# A nanobody interface on the YraN family protein of Acetobacter

The most distinctive feature of this site is a single glutamate on a target helix, a negative charge set among alanines and leucines. The target is a YraN family protein from Acetobacter, and the binder is a nanobody. All structures and all binding outcomes below were computed, not measured at the bench, and whether any design really binds is unknown. Residues are numbered sequentially along each chain as shown.

Target: MQRTSHLASRSERGRIAWQSGVNAESVAEQALLSHGWTILLRRARTPAGEIDLVALKDGRLSFIEVKKRQTHTLAVQSISERQRIRIMNGAELLLASHPQWDYDSVAFDVIVVDASNTARRIRDVFWQS

Starting design: EVQLVESGGGLVQTGGSLRLSCTASGSISIFNAMGWYRQVPGTQYELVAGILSNGEELYEDSVKGRFTISRDNAKNTLYLQMNSLKPEDTGMYYCAGRKGFRRPWSWGQGTQVTVSS

Predicted complex (target, then binder):
């Protein structure tokens, strides 16, 4: 069952987008841009791994993992512990190397893109404690 | 608000040494990550050396083996020992600290390091 979010306005055009040449990261990026986010980095490589997107809106800096699924019934799968550690370690390295970024808080989000190219953002899927 | 104040900069000849100090007005232990950054005019800040929240030390490739970062919580001071200095090390050096993973960096005002040929 596909869940609708405020990003779902592109759903009709997305049903064609399982064609080669359209990838989930591009869909996620466009959804973020259309909702007022600034994209700071794409596919950022770190010694701890790659971060799919880094974006900023209203002082909130988000480290974003993009997941592609045939149906979004599995879209609420939690991030594995290994992936969580990788993303958090990569984010810390990026924060240290980009001291010019101006933000008030940090979030870790997942964007799920389904077969219809509908992007849904799952906010703040884990905390660093 | 905790302030960070750098000292120890100055003029030194190529091959010389300097020790930079960054003293906090309160407890330095509130910062779970700290680092030294430098800026050559007209450029972005670059990380020189850092201590991350997991205790890992980072060094820029050009300073590895020459610079050592250390942290003394009892003295509320972060240090940068700079050996075998080169003219390319010339710049304004800043101390920075981050109170939590989700918080922005706090910065000092900087100390000038000038390495003469």
């Amino acid at each position: 069952m596909q869940r609708t979010s405020h990003l779902a306005s592109r759903s009709e055009r997305g049903r064609i987008a399982w064609q080669s040449g359209v990838n989930a990261e591009s869909v996620a990026e466009q959804a973020l841009l259309s909702h007022g986010w600034t994209i700071l980095l794409r596919r950022a490589r770190t010694p701890a791994g790659e971060i799919d997107l880094v974006a900023l809106k209203d002082g909130r800096l988000s480290f974003i993992e993009v997941k592609k699924r045939q149906t979004h019934t599995l879209a609420v799968q939690s991030i594995s512990e290994r992936q969580r550690i990788r993303i958090m370690n990569g984010a810390e390295l990026l924060l240290a190397s980009h001291p010019q970024w101006d933000y008030d808080s940090v979030a870790f989000d997942v964007i799920v893109v389904d077969a219809s190219n509908t992007a849904r953002r799952i906010r703040d899927v884990f905390w660093q404690s | 608000e905790v302030q960070l104040v750098e000292s120890g900069g100055g003029l030194v000849q190529t091959g010389g040494s300097l020790r930079l100090s960054c003293t906090a007005s309160g407890s330095i232990s509130i910062f779970n990550a700290m680092g030294w950054y430098r800026q050559v005019p007209g450029t972005q800040y670059e990380l020189v050396a850092g201590i991350l929240s997991n205790g890992e030390e980072l060094y820029e490739d050009s300073v590895k083996g020459r610079f050592t970062i250390s942290r003394d919580n009892a003295k509320n001071t972060l240090y940068l020992q700079m050996n075998s200095l080169k003219p390319e090390d010339t710049g304004m050096y800043y101390c920075a600290g981050r109170k939590g993973f989700r918080r922005p960096w706090s910065w000092g005002q900087g100390t000038q390091v000038t390495v003469s040929s």

## The helix around target E92

The glutamate is target E92. In the starting model, binder R98 formed a salt bridge with it, S53 hydrogen-bonded to it through its backbone and by a further bond, and L52 and F101 packed against it. Nearby, binder L58 covered target L93, while Y37, W105 and W107 lay over target A96 and P99. Binder R102 reached target V106 and formed a salt bridge with target D124.

Round 1 tested S53D/R98Q/R103M, which was predicted to bind much worse than the starting design. S53 and R98 had both held target E92, and R103 had only grazed target Y103. The variant gave no dependable model, so the new contacts are unknown. One likely problem is that S53D set a second negative charge beside E92, but the three mutations were not separated.

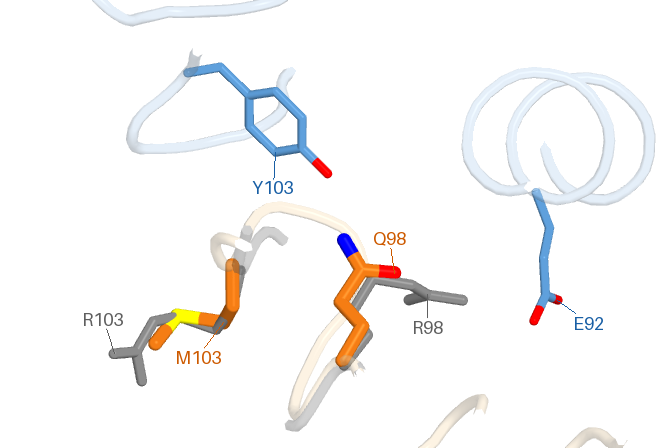
Close-up of R98Q and R103M near target E92 and Y103, with the old side chains gray, the new ones orange, the target's residues blue, and the variant laid onto the earlier design's pose. Only one of the repeated predictions is pictured each time, with dashes for its possible hydrogen bonds; some don't hold up in repeat predictions, and the text doesn't count them.

Round 2 tested L58A alone, and the calculation disfavored it. L58 had packed on target L93. No reliable pose was obtained, but alanine is smaller and probably left part of that leucine uncovered.

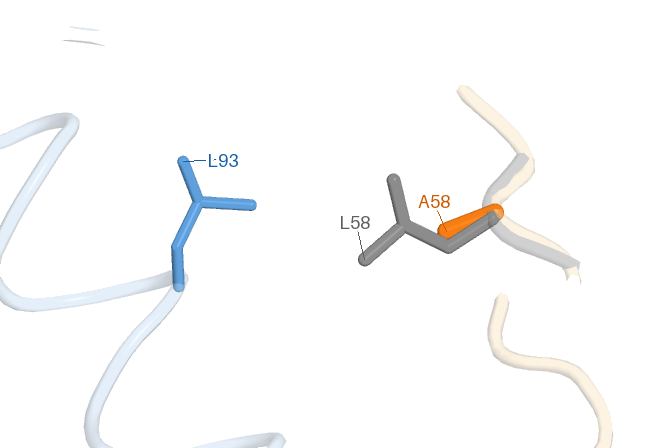
Close-up of L58A near target L93, with the variant laid onto the earlier design's pose.

Round 3 tested L58A/R102G/R103S against the same starting design and was predicted to be strongly deleterious. Beyond the L58 contact, R102 had packed on target V106, hydrogen-bonded to its backbone and paired with target D124. Glycine has no side chain with which to do any of this, a plausible reason for a larger loss than with L58A alone. The model was again too uncertain to show what replaced those contacts.

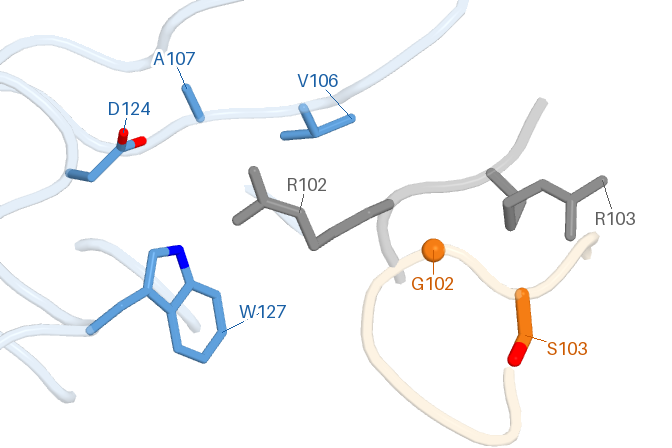
Close-up of R102G and R103S near target V106, A107, D124 and W127.

Round 4 tested L52I/L58R/F101Y, and it too was predicted to bind much more weakly. L52 had packed on target E92 and L93, L58 on L93, and F101 on target A91, E92 and F108. With no trustworthy pose, blame cannot be assigned, although L58R placed a charge where a greasy side chain had faced L93. The starting design was still the best so far.

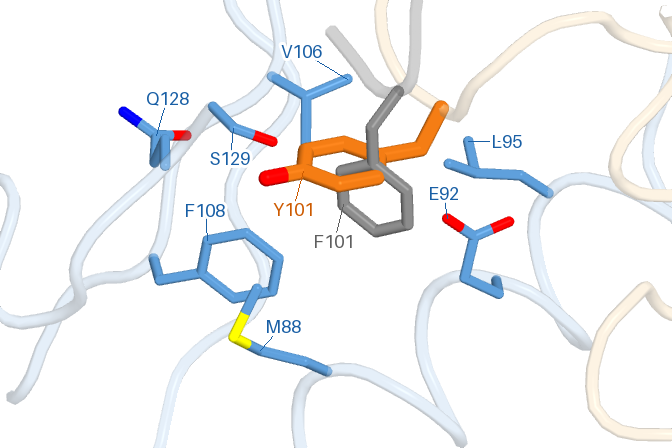
Close-up of F101Y near target M88, E92, L95, V106, F108, Q128 and S129.

## The tip of CDR3 beside target M88

Round 5 tested G100K, which was predicted to bind much better and became the best design so far. G100 had made no steady contact, and K100 only brushed target M88 and E92. The binder also shifted. N32 gained a hydrogen bond to E92, L47 packed on target S97, and L58 added target P47. In exchange, S53 lost both of its hydrogen bonds to E92, and R102 lost its bond to the backbone of target V106. A positive charge near E92 probably helped, yet such light contacts do not explain the size of the gain.

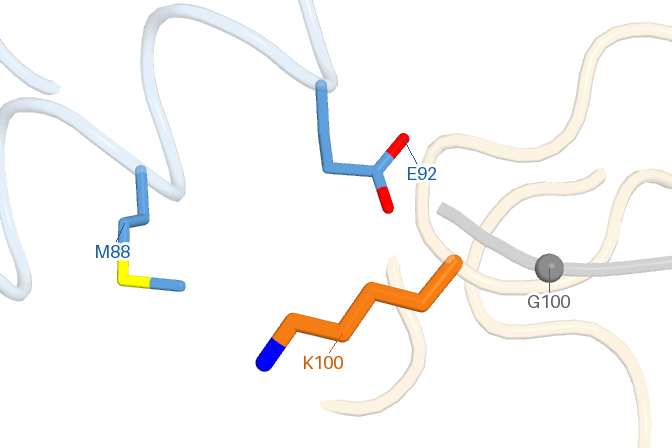
Close-up of G100K near target M88 and E92.

Round 6 tested L58A/R98T/F101M on the K100 design and was strongly disfavored by the calculation. In the shifted pose, F101 packed on target M88, A91, E92, L95, V106 and F108, and its backbone hydrogen-bonded to target E92 and Y103. R98 paired with E92, bonded to its backbone and packed on L95, while L58 covered target P47 and L93. No dependable pose followed. Replacing the aromatic ring of F101 with a flexible methionine may have weakened the core, though the effect was not isolated.

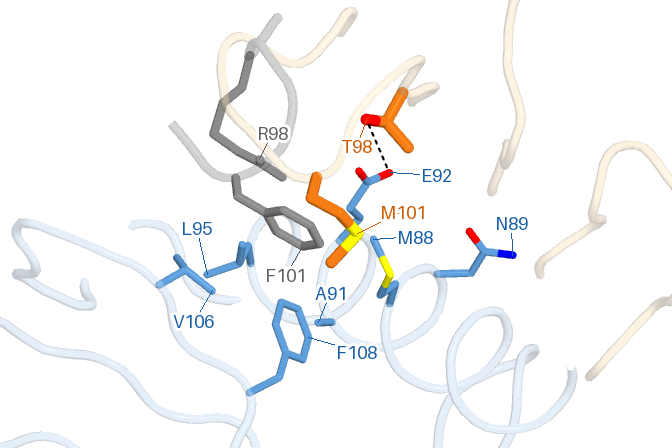
Close-up of R98T and F101M near target M88, N89, A91, E92, L95, V106 and F108.

Round 7 tested K100V/F101M/R102N, again predicted to be highly deleterious. Besides the broad packing of F101, the mutations altered the light touch of K100 on target M88 and E92 and a backbone hydrogen bond from R102 to target Y103. The model was unreliable. K100V removed the positive charge near E92, a possible contributor alongside the repeated F101M. The K100 design was kept.

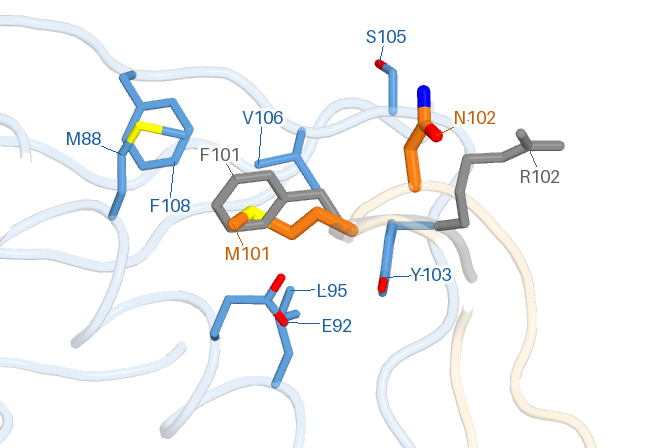
Close-up of K100V's companions F101M and R102N near target M88, E92, L95, Y103, S105, V106 and F108.

## The CDR2 edge and the loop at target D102

Round 8 tested E56I/L58A/R103K, which was predicted to bind more tightly and became the new best design so far. E56 had only skimmed target P47, A48 and L93, whereas I56 packed on target N89 and L93. A58 kept P47 but gave up L93. K103 retained the salt bridge of R103 with target D102, its hydrogen bond to the backbone of target Y103 and its packing on Y103. Elsewhere, L47 packed on target A96 and N54 hydrogen-bonded to target N89. Greasy I56 may have taken over the covering of L93, but no single mutation can claim the gain.

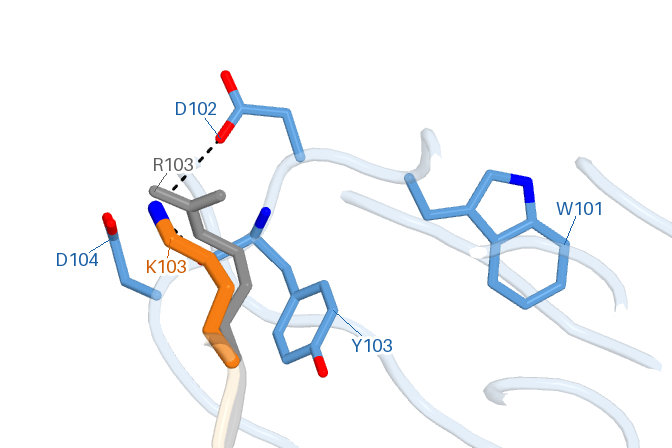
Close-up of R103K near target W101, D102, Y103 and D104.

## CDR1 and the rim around target N89

Round 9 tested A33R/K100E/W105M on this design and was predicted to bind far worse. A33 had barely met target E92, while R33 formed a salt bridge with it, bonded to its backbone and packed on E92 and A96. E100 lightly touched target E92 and S129. M105 lost the packing of W105 on target L95 and A96. I56 gained target P47, but N32 and N54 lost their hydrogen bonds to E92 and N89, and L52 no longer packed on E92. Repulsion between E100 and E92 may have outweighed what R33 gained.

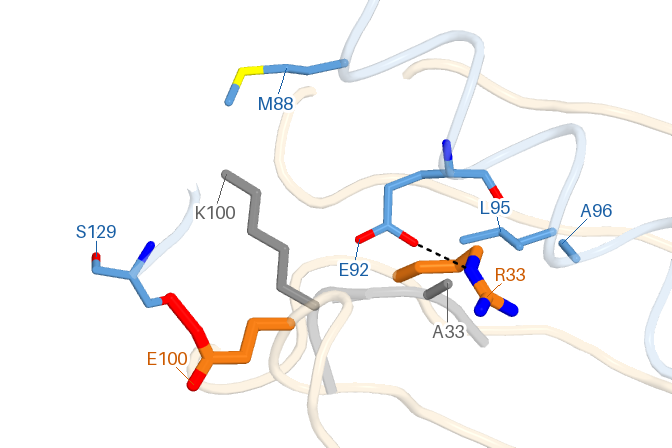
Close-up of A33R and K100E near target M88, E92, L95, A96 and S129.

Round 10 tested A33S/N54L/K100D, and the prediction was again much worse. A33 and K100 had made only slight contact with target E92, while N54 had hydrogen-bonded to target N89. No credible pose emerged. As with K100E, an acidic residue facing E92 is a plausible cost, though the other two mutations could have contributed.

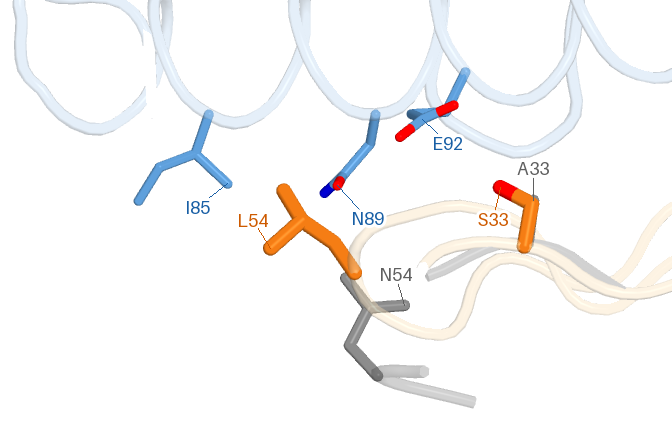
Close-up of A33S and N54L near target I85, N89 and E92, with the variant laid onto the earlier design's pose.

Round 11 tested N54K/E57D/R102H, a combination predicted to be deleterious, though less severely. K54 exchanged the hydrogen bond to target N89 for a faint touch on target I85. D57 kept the slight contact of E57 with target P47, and H102 lost that of R102 with target Y103. I56 gained target A48, while R98 lost its bond to the backbone of E92. Losing the polar match between N54 and N89 may explain part of the result.

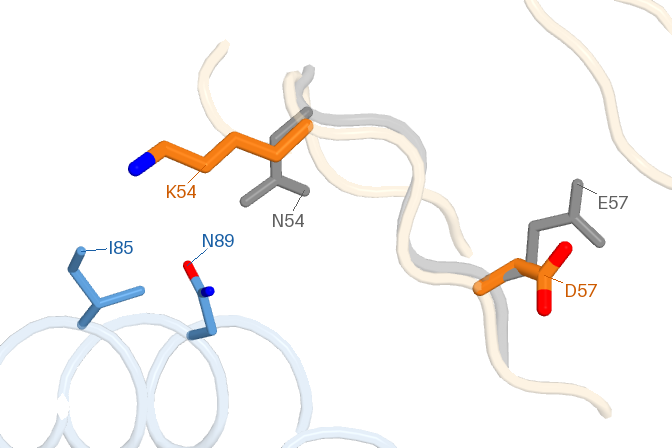
Close-up of N54K and E57D near target I85 and N89.

Round 12 tested L52Y alone, and it was predicted to bind much more weakly. L52 had packed on target N89, E92 and L93. The new pose could not be trusted, but tyrosine is bulkier and may not have fitted the space leucine filled.

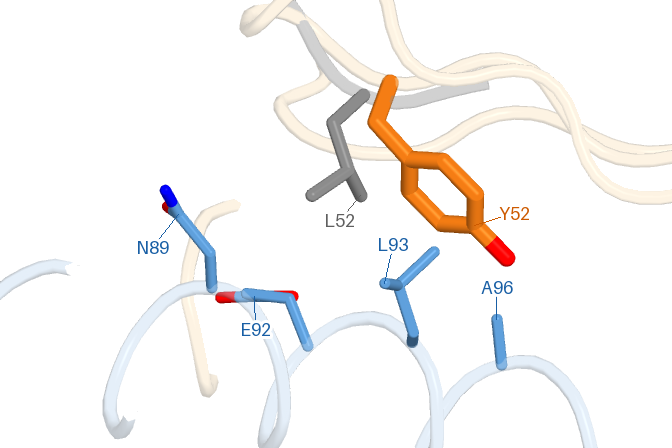
Close-up of L52Y near target N89, E92, L93 and A96.

## The charged side chains of CDR3

Round 13 tested K103T and was disfavored by the calculation. K103 had formed a salt bridge with target D102, bonded to the backbone of target Y103 and packed on Y103, whereas T103 made no steady contact. Q44 gained packing on target Q100, but R98 lost its bond to the backbone of target E92, and F101 its backbone bond to E92. Threonine is short and uncharged, so it probably could not replace the lysine.

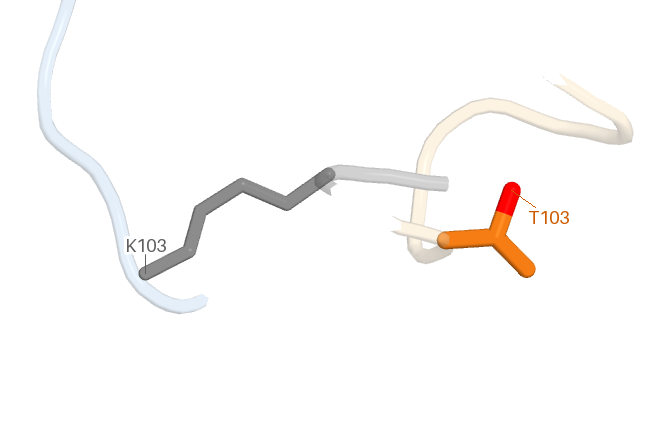
Close-up of K103T, with the old binder laid onto the new pose and no target residue close enough to be drawn.

Round 14 tested R98L, which was predicted to be about neutral and was not carried forward. L98 lost the salt bridge with target E92 and the hydrogen bond to its backbone, but still packed on target L95. N32 gained packing on E92, while K103 lost its bond to the backbone of target Y103. The retained greasy contact may have offset the missing charge.

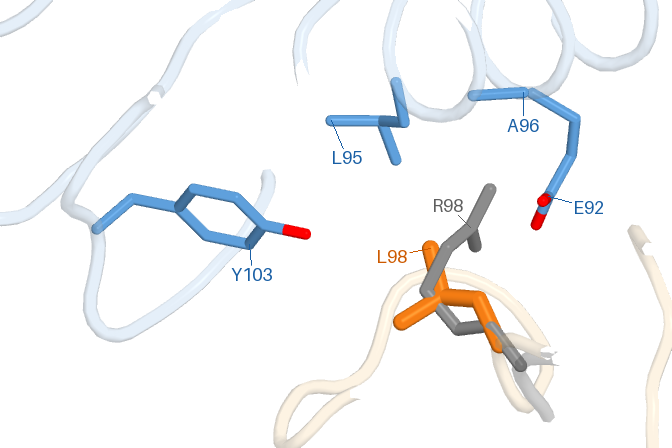
Close-up of R98L near target E92, L95, A96 and Y103.

Round 15 tested K100H and was predicted to bind worse. H100 still grazed target E92 but no longer M88, and N32 lost its hydrogen bond to E92. Histidine is shorter and usually less positively charged than lysine, which may account for the loss.

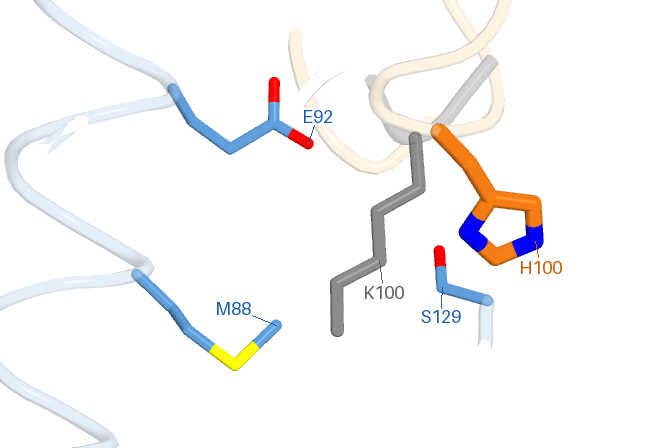
Close-up of K100H near target M88, E92 and S129.

The best design overall was therefore the one from round 8, carrying E56I/L58A/G100K/R103K. It was predicted to bind far better than the starting design.

Final design: EVQLVESGGGLVQTGGSLRLSCTASGSISIFNAMGWYRQVPGTQYELVAGILSNGIEAYEDSVKGRFTISRDNAKNTLYLQMNSLKPEDTGMYYCAGRKKFRKPWSWGQGTQVTVSS

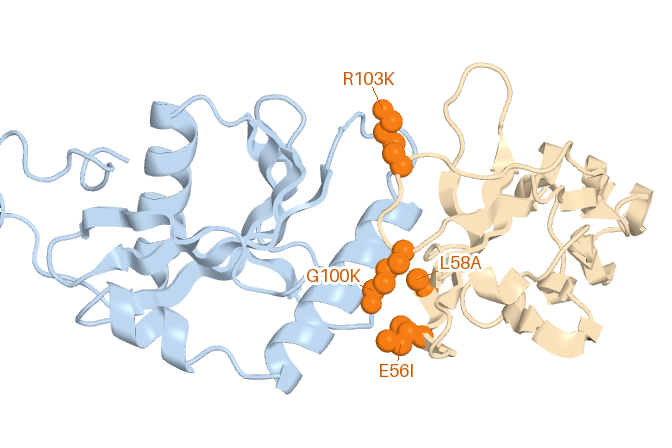
The whole final complex, with the target pale blue, the binder pale orange, and the side chains that differ from the start shown as orange spheres.

## What this target wants from a binder

The predictions favored a greasy core flanked by well-placed positive charges. At position 101, phenylalanine reached across target M88, A91, E92, L95, V106 and F108. Every variant that changed it fared much worse, though always with other mutations. Position 52 favored leucine over tyrosine, the clearest single test in CDR2.

Lysine was the best choice seen at position 100, close to target E92. Glycine and histidine were worse in direct comparisons, and valine, glutamate and aspartate appeared only in losing combinations. At position 103, the predictions favored a long, positive side chain that can pair with target D102, and threonine lost that link. Position 98 was more tolerant: arginine paired with E92, but leucine scored about equally, so the salt bridge did not appear essential.

The CDR2 edge depended on context. L58A was unfavorable alone in the starting design, yet was part of a better one together with I56 and K103. Asparagine at 54 suited target N89, although its replacements were never tested alone. Tryptophan at 105 packed on target L95 and A96, and its only replacement came in a poor combination. Y37 and W107 also lined the site but were never varied.

The calculations thus advise against acidic residues facing E92, and against giving up the aromatic ring at 101 or the leucine at 52.